# Nanobody mutations against a bacterial ABM domain

The target is a bacterial ABM domain-containing protein, and the nanobody sits at a site where its helices meet its β-strands. All structures and binding effects here are inferred by computation, not observed in experiments.

Target sequence: MIERHVTFNVIPGKEKDFETLFKEEYSIAMSRQPGFGSVTLLKEHEKEAVYQMVIRFQSLETAAAWRDPADQKALSPKIKALYKESTVQVYEVITQKIAS

Starting nanobody: QVQLQESGGGLVQAGGSLRLSCAASGTISRIYEMGWYRQAPGKEREFVATIISDRFIAYADSVKGRFTISRDNAKNTVYLQMNSLKPEDTAVYYCAVDGGRGPFDAYWGQGTQVTVSS

Structure prediction before any mutation:
Amino acid sequence: MIERHVTFNVIPGKEKDFETLFKEEYSIAMSRQPGFGSVTLLKEHEKEAVYQMVIRFQSLETAAAWRDPADQKALSPKIKALYKESTVQVYEVITQKIAS
Amino acid sequence: QVQLQESGGGLVQAGGSLRLSCAASGTISRIYEMGWYRQAPGKEREFVATIISDRFIAYADSVKGRFTISRDNAKNTVYLQMNSLKPEDTAVYYCAVDGGRGPFDAYWGQGTQVTVSS
């Protein structure tokens, strides 16, 4: 199981548009992909316009397959218009504990 | 901006081998993930292989054991060694790189034709 952490520096003033696009389009498109686990969008508490998307996939293969052109091609220009920079880190999930 | 230059495609007999290369150049702050995809006529583009590091590699089931992906970080180049080629491997092979802008900002190559004759 892997996790992709994507940090976005969103264009000031476009925060609500970014949140809306994520909630209503991007997260829904991801949830249809085989091997999708979960996605969470976080807003940095102390900084303006800094967000982190945390995406969990069953495997690196299923994460790589998400580059499916149809959904990505439609969404990529929309989301790119809303942020200045992003960075990506990929983690292997070693352990997790969830509250019961 | 990232530019991708693919090479190594061609015509080969079934059971043969080819080695694809893809060199990335341009304004590259970080190349995080590099991969290969392919598209056969009348079909959708499909995943073939991806590499982040020597210990973080994935393959499509249809190519496991026959194809090997590798990268040279000093040259920003990804390779695909294709062995035991089959006619169904015939496709245009595309290189893709993640320039550190997440999965929606992958850069794509122009493609290189691989044709496997029976």

Numbering is sequential along each chain, with no antibody scheme. Mutations are always in the nanobody, and each round is compared with the parent sequence, the best design so far.

## Round 1: F56L and R101N

This pair is expected to help and is carried forward. In CDR2, F56 packs against target I2, L60 and V90, while the smaller leucine only brushes I2, L60 and E92. In CDR3, the backbone hydrogen bonding of position 101 moves from target S86 to K80 and Y83, and the nanobody's P103 gains contacts with target R4 and Y26. A better-seated CDR3 may outweigh the lost packing.

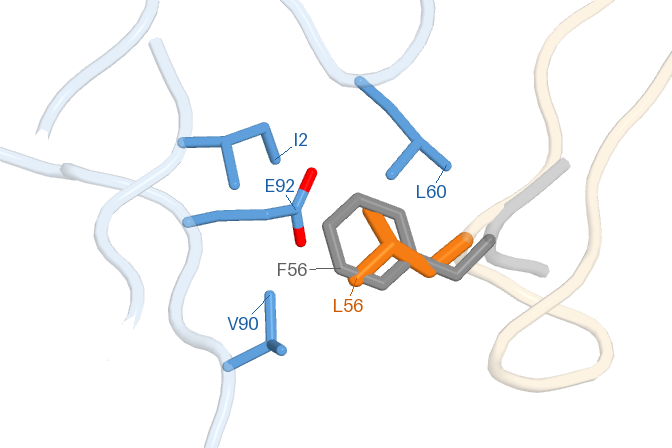
F56L near target I2, L60, V90 and E92, with the old side chain gray, the new one orange and target residues blue. Throughout, dashed lines are the polar contacts of just the one model drawn; the text counts only contacts that most of the models share.

## Round 2: A58S and G100M

Computed binding goes down, so the parent sequence stays. Serine at CDR2 position 58 keeps alanine's contact with target L60 but loses E61. Methionine at CDR3 position 100 gives up glycine's backbone hydrogen bond to target S86 and finds little to pack against.

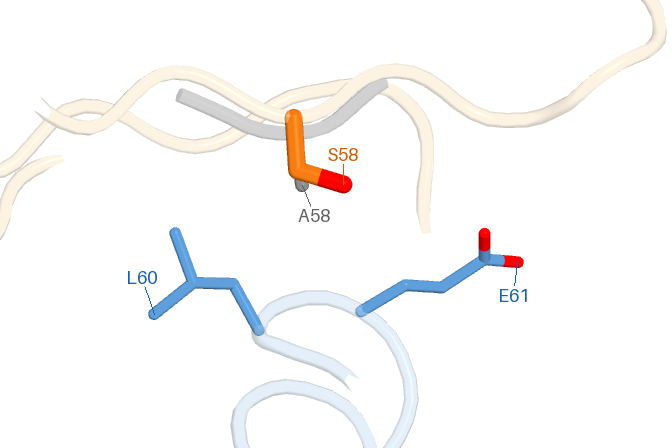
A58S beside target L60 and E61.

## Round 3: L56M and N101K

The prediction is essentially unchanged, and neither mutation is kept. M56 packs against target V90, but K101 loses the backbone hydrogen bonds to target K80 and Y83. The two effects may cancel.

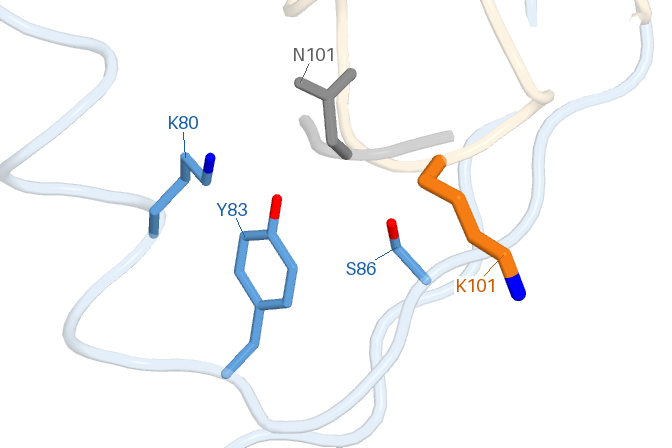
N101K with target K80, Y83 and S86.

## Round 4: E33M and P103Q

This design comes out behind in the prediction and is dropped. In CDR1, methionine trades E33's salt bridge with target R67 for packing on A64. In CDR3, proline nestles against target F8, Y26, M53 and I79, whereas the polar glutamine finds no lasting contact. The pose also shifts.

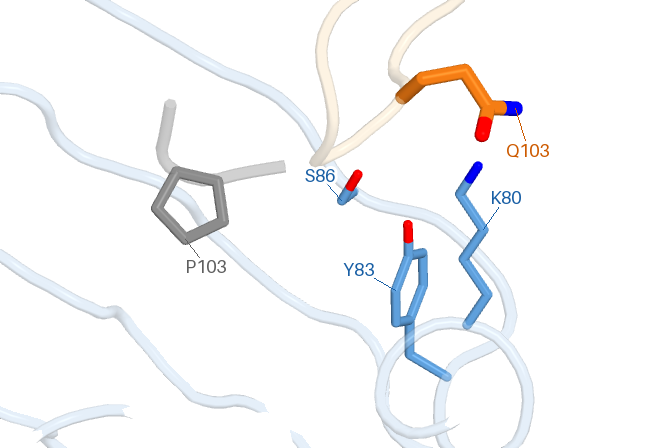
P103Q with target K80, Y83 and S86, the old nanobody overlaid on the new pose.

## Round 5: G100F and A106G

These mutations are expected to hurt and are discarded. F100 retains the backbone hydrogen bond to target S86, and G106 in CDR3 exchanges a faint contact with target R67 for a backbone bond to Q72. Neither obviously explains the decline, although framework R45 loses its salt bridge with target D68.

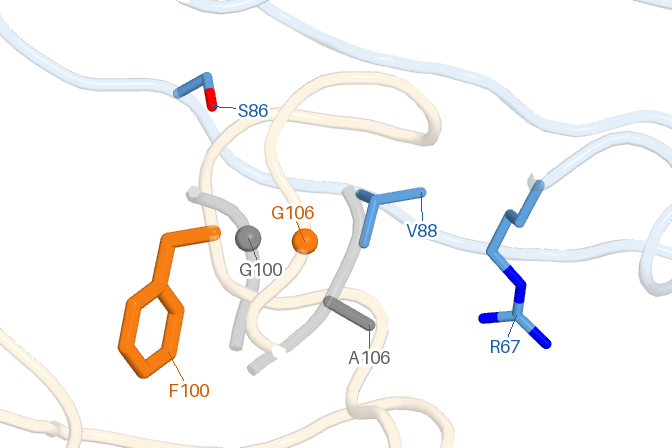
G100F and A106G with target R67, S86 and V88.

## Round 6: Y32L and A106N

The design is predicted to bind better and becomes the parent sequence. In CDR1, leucine extends tyrosine's packing on target V88 to V90 as well, a natural match of aliphatic side chains. Asparagine packs against target R67 and hydrogen-bonds to it, where alanine hardly reaches. The nanobody's R30 also gains a hydrogen bond to the target's V88 backbone. Either mutation could drive the gain.

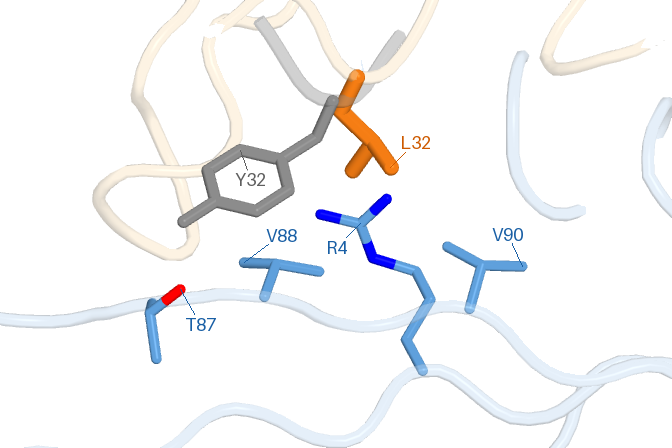
Y32L with target R4, T87, V88 and V90.

## Round 7: E33Q and L56F

Computed binding goes down sharply, and the pair is rejected. Glutamine has nearly glutamate's shape but no charge, so the salt bridge with target R67 gives way to packing on A64. The restored F56 adds contact with target V90. Lost charge pairing is the likelier cause, consistent with round 4.

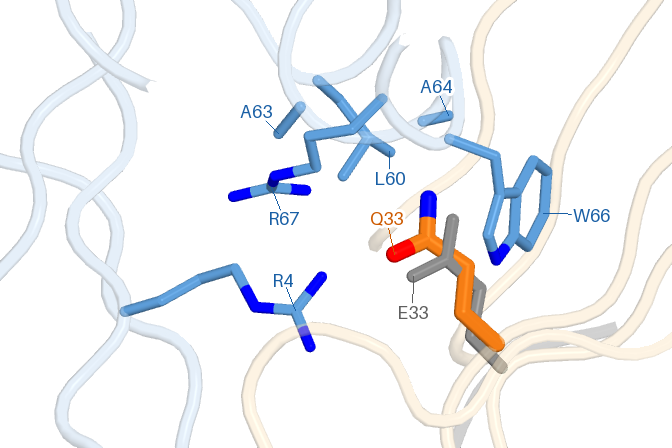
E33Q with target R4, L60, A63, A64, W66 and R67.

## Round 8: I57E and P103S

This variant comes out far behind in the prediction and is set aside. CDR2 position 57 only grazes target L60 with either side chain. Serine loses proline's packing against target F8, Y26 and I79, again suggesting that this hydrophobic patch suits a nonpolar ring better than a polar group.

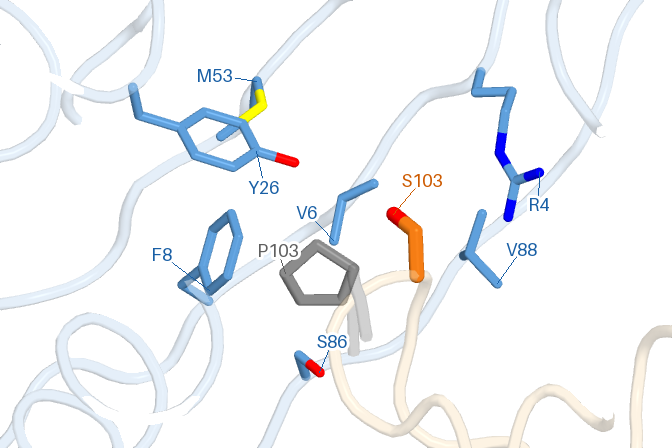
P103S with target R4, V6, F8, Y26, M53, S86 and V88.

## Round 9: G100N and N106G

The design is predicted to bind much worse, leaving the parent sequence in place. Position 100 remains loosely beside target S86, T87 and V88, while G106 loses both the hydrogen bond and the packing with target R67. That loss may matter, as may the backbone freedom surrendered with G100.

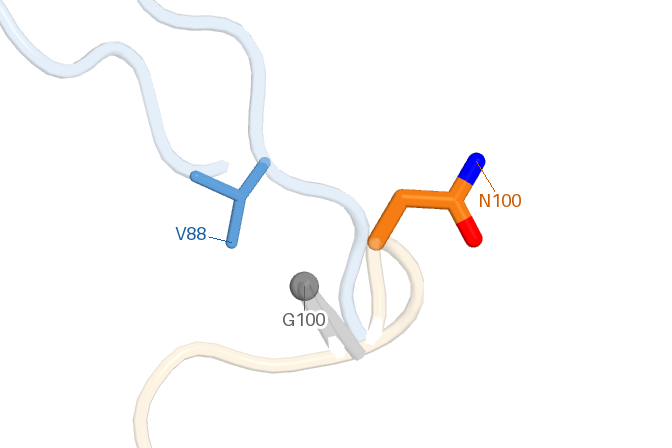
G100N beside target V88.

## Round 10: R55K and Y59D

Computed binding holds about level, and these CDR2 mutations are not adopted. Lysine loses arginine's salt bridge with target E92, and position 59 stays marginal to target E61. That salt bridge appears dispensable here.

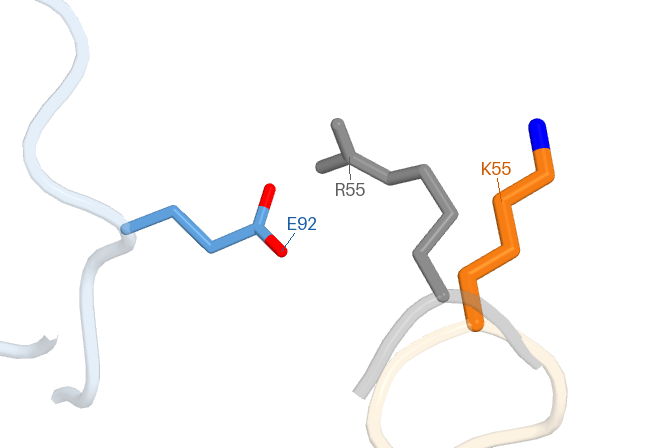
R55K beside target E92.

## Round 11: L32Y and G102A

This pair is expected to hurt substantially and is not kept. Y32 preserves packing on target V88 and V90 and hydrogen-bonds to the V90 backbone. In CDR3, A102 gains a backbone bond to target S86, which glycine only skims. However, nanobody R30 and L56 lose their contacts with target V88 and E92. The contacts do little to explain so large a drop.

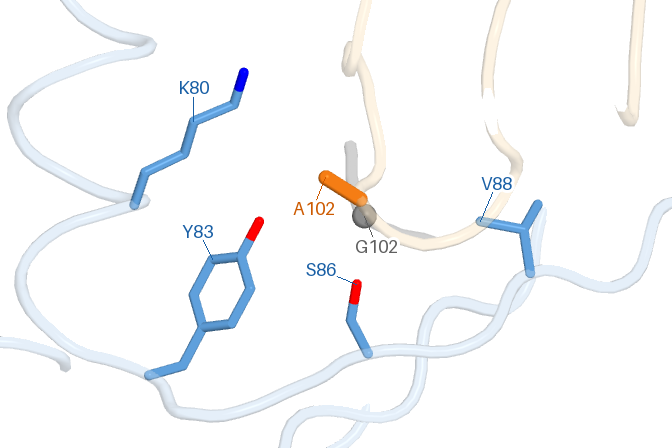
G102A with target K80, Y83, S86 and V88.

## Round 12: R30F and F104G

Computed binding falls steeply, so the parent sequence stands. In CDR1, phenylalanine cannot replace R30's hydrogen bond to the target's V88 backbone. In CDR3, glycine keeps the backbone bond to target K80 but removes the ring that packs against Y26, W66, Q72 and S76, probably leaving a gap.

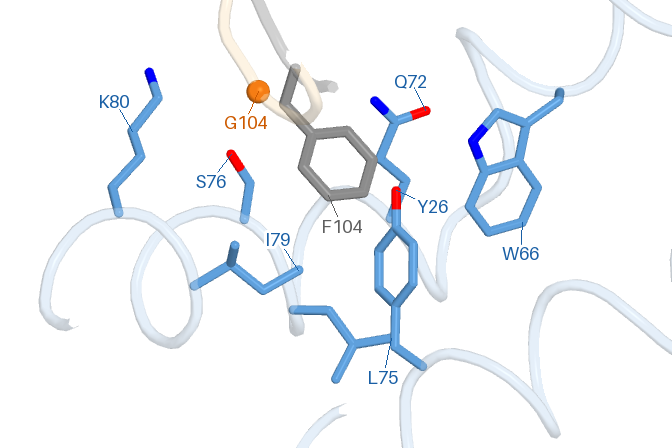
F104G with target Y26, W66, Q72, L75, S76, I79 and K80.

## Round 13: A58P and F104S

The variant is predicted to bind worse and is dropped. P58 keeps contact with target L60 but loses E61. Serine makes only glancing contact with target Q72, S76 and K80, and seems too small to stand in for the aromatic ring.

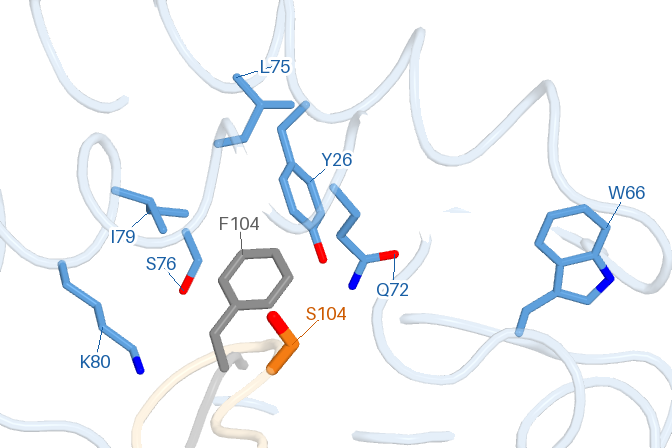
F104S with target Y26, W66, Q72, L75, S76, I79 and K80.

## Round 14: A58S and G102V

This design comes out well behind in the prediction and is discarded. S58 again loses target E61. V102 packs against target F8, Y26 and I79, the patch that nanobody P103 occupies in the parent sequence. Together with round 11, this suggests that a side chain at 102 may disturb the loop even while adding contacts.

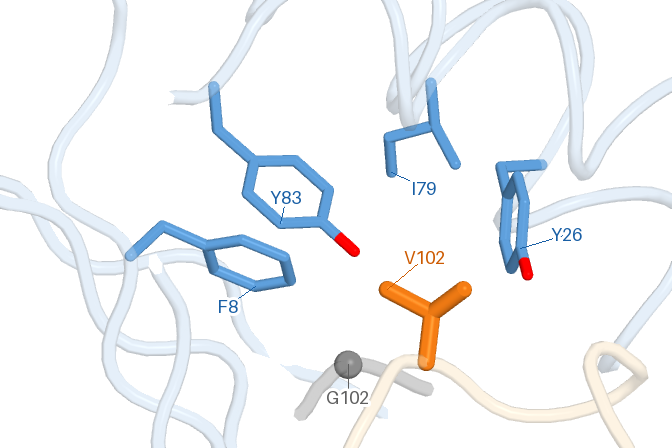
G102V with target F8, Y26, I79 and Y83, the old nanobody overlaid on the new pose.

## Round 15: D98E and F104Y

Computed binding goes up, and both mutations enter the parent sequence. In CDR3, the longer E98 keeps aspartate's salt bridges with target R4 and R67. Tyrosine retains packing on target W66 and Q72, exchanges Y26, S76 and K80 for R4, A63 and R67, and hydrogen-bonds to the A63 backbone. Its hydroxyl plausibly anchors the ring, though D98E may share the credit.

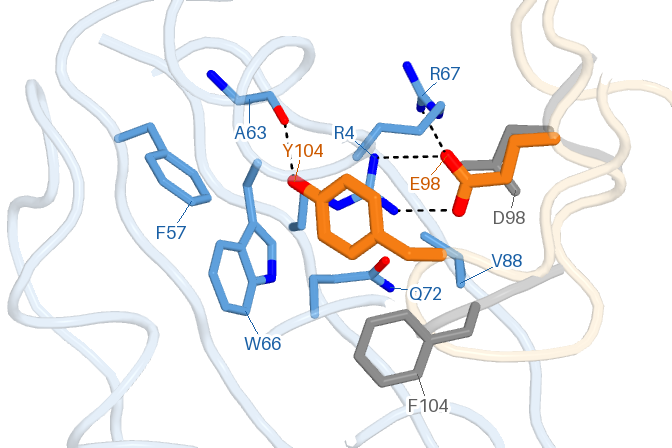
F104Y and D98E with target R4, F57, A63, W66, R67, Q72 and V88.

## Round 16: T50W and Y104V

The design is predicted to bind far worse and is rejected. No reliable pose emerges, so its contacts cannot be read. Tryptophan may be too bulky where T50 in CDR2 meets target L60 and A64, and valine lacks tyrosine's ring and hydroxyl.

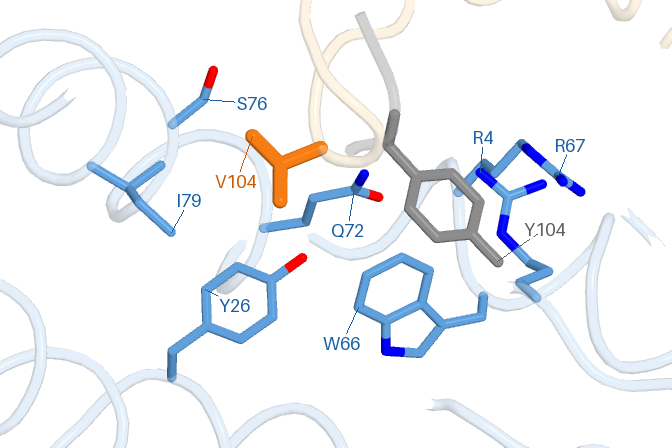
Y104V with target R4, Y26, W66, R67, Q72, S76 and I79.

## What this target wants

The best design comes from round 15 and carries Y32L, F56L, D98E, R101N, F104Y and A106N. It is predicted to bind far better than the starting nanobody, with a confidently modelled interface.

Final nanobody: QVQLQESGGGLVQAGGSLRLSCAASGTISRILEMGWYRQAPGKEREFVATIISDRLIAYADSVKGRFTISRDNAKNTVYLQMNSLKPEDTAVYYCAVEGGNGPYDNYWGQGTQVTVSS

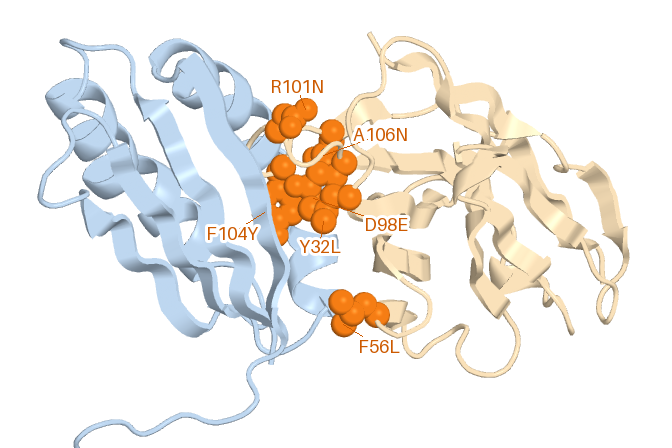
The final complex, with the target pale blue, the nanobody pale orange and side chains that differ from the start as orange spheres.

Every round changes two positions, so individual preferences remain inferences. The predictions favor acidic side chains at nanobody positions 33 and 98, facing target R4 and R67, with asparagine at 106 also engaging R67. They favor proline at 103 against the hydrophobic patch around target F8 and I79, and an aromatic ring at 104 beside W66, preferably tyrosine. Along the target strand bearing V88 and V90, they favor the nanobody's L32 for packing and R30 for a backbone hydrogen bond.

The predictions disfavor neutralizing the nanobody's E33, making 103 polar, shrinking 104, or replacing the glycines at 100 and 102. Keeping A58 and T50 small and unchanged against target L60 also looks safest, while positions 55 and 59 appear more tolerant.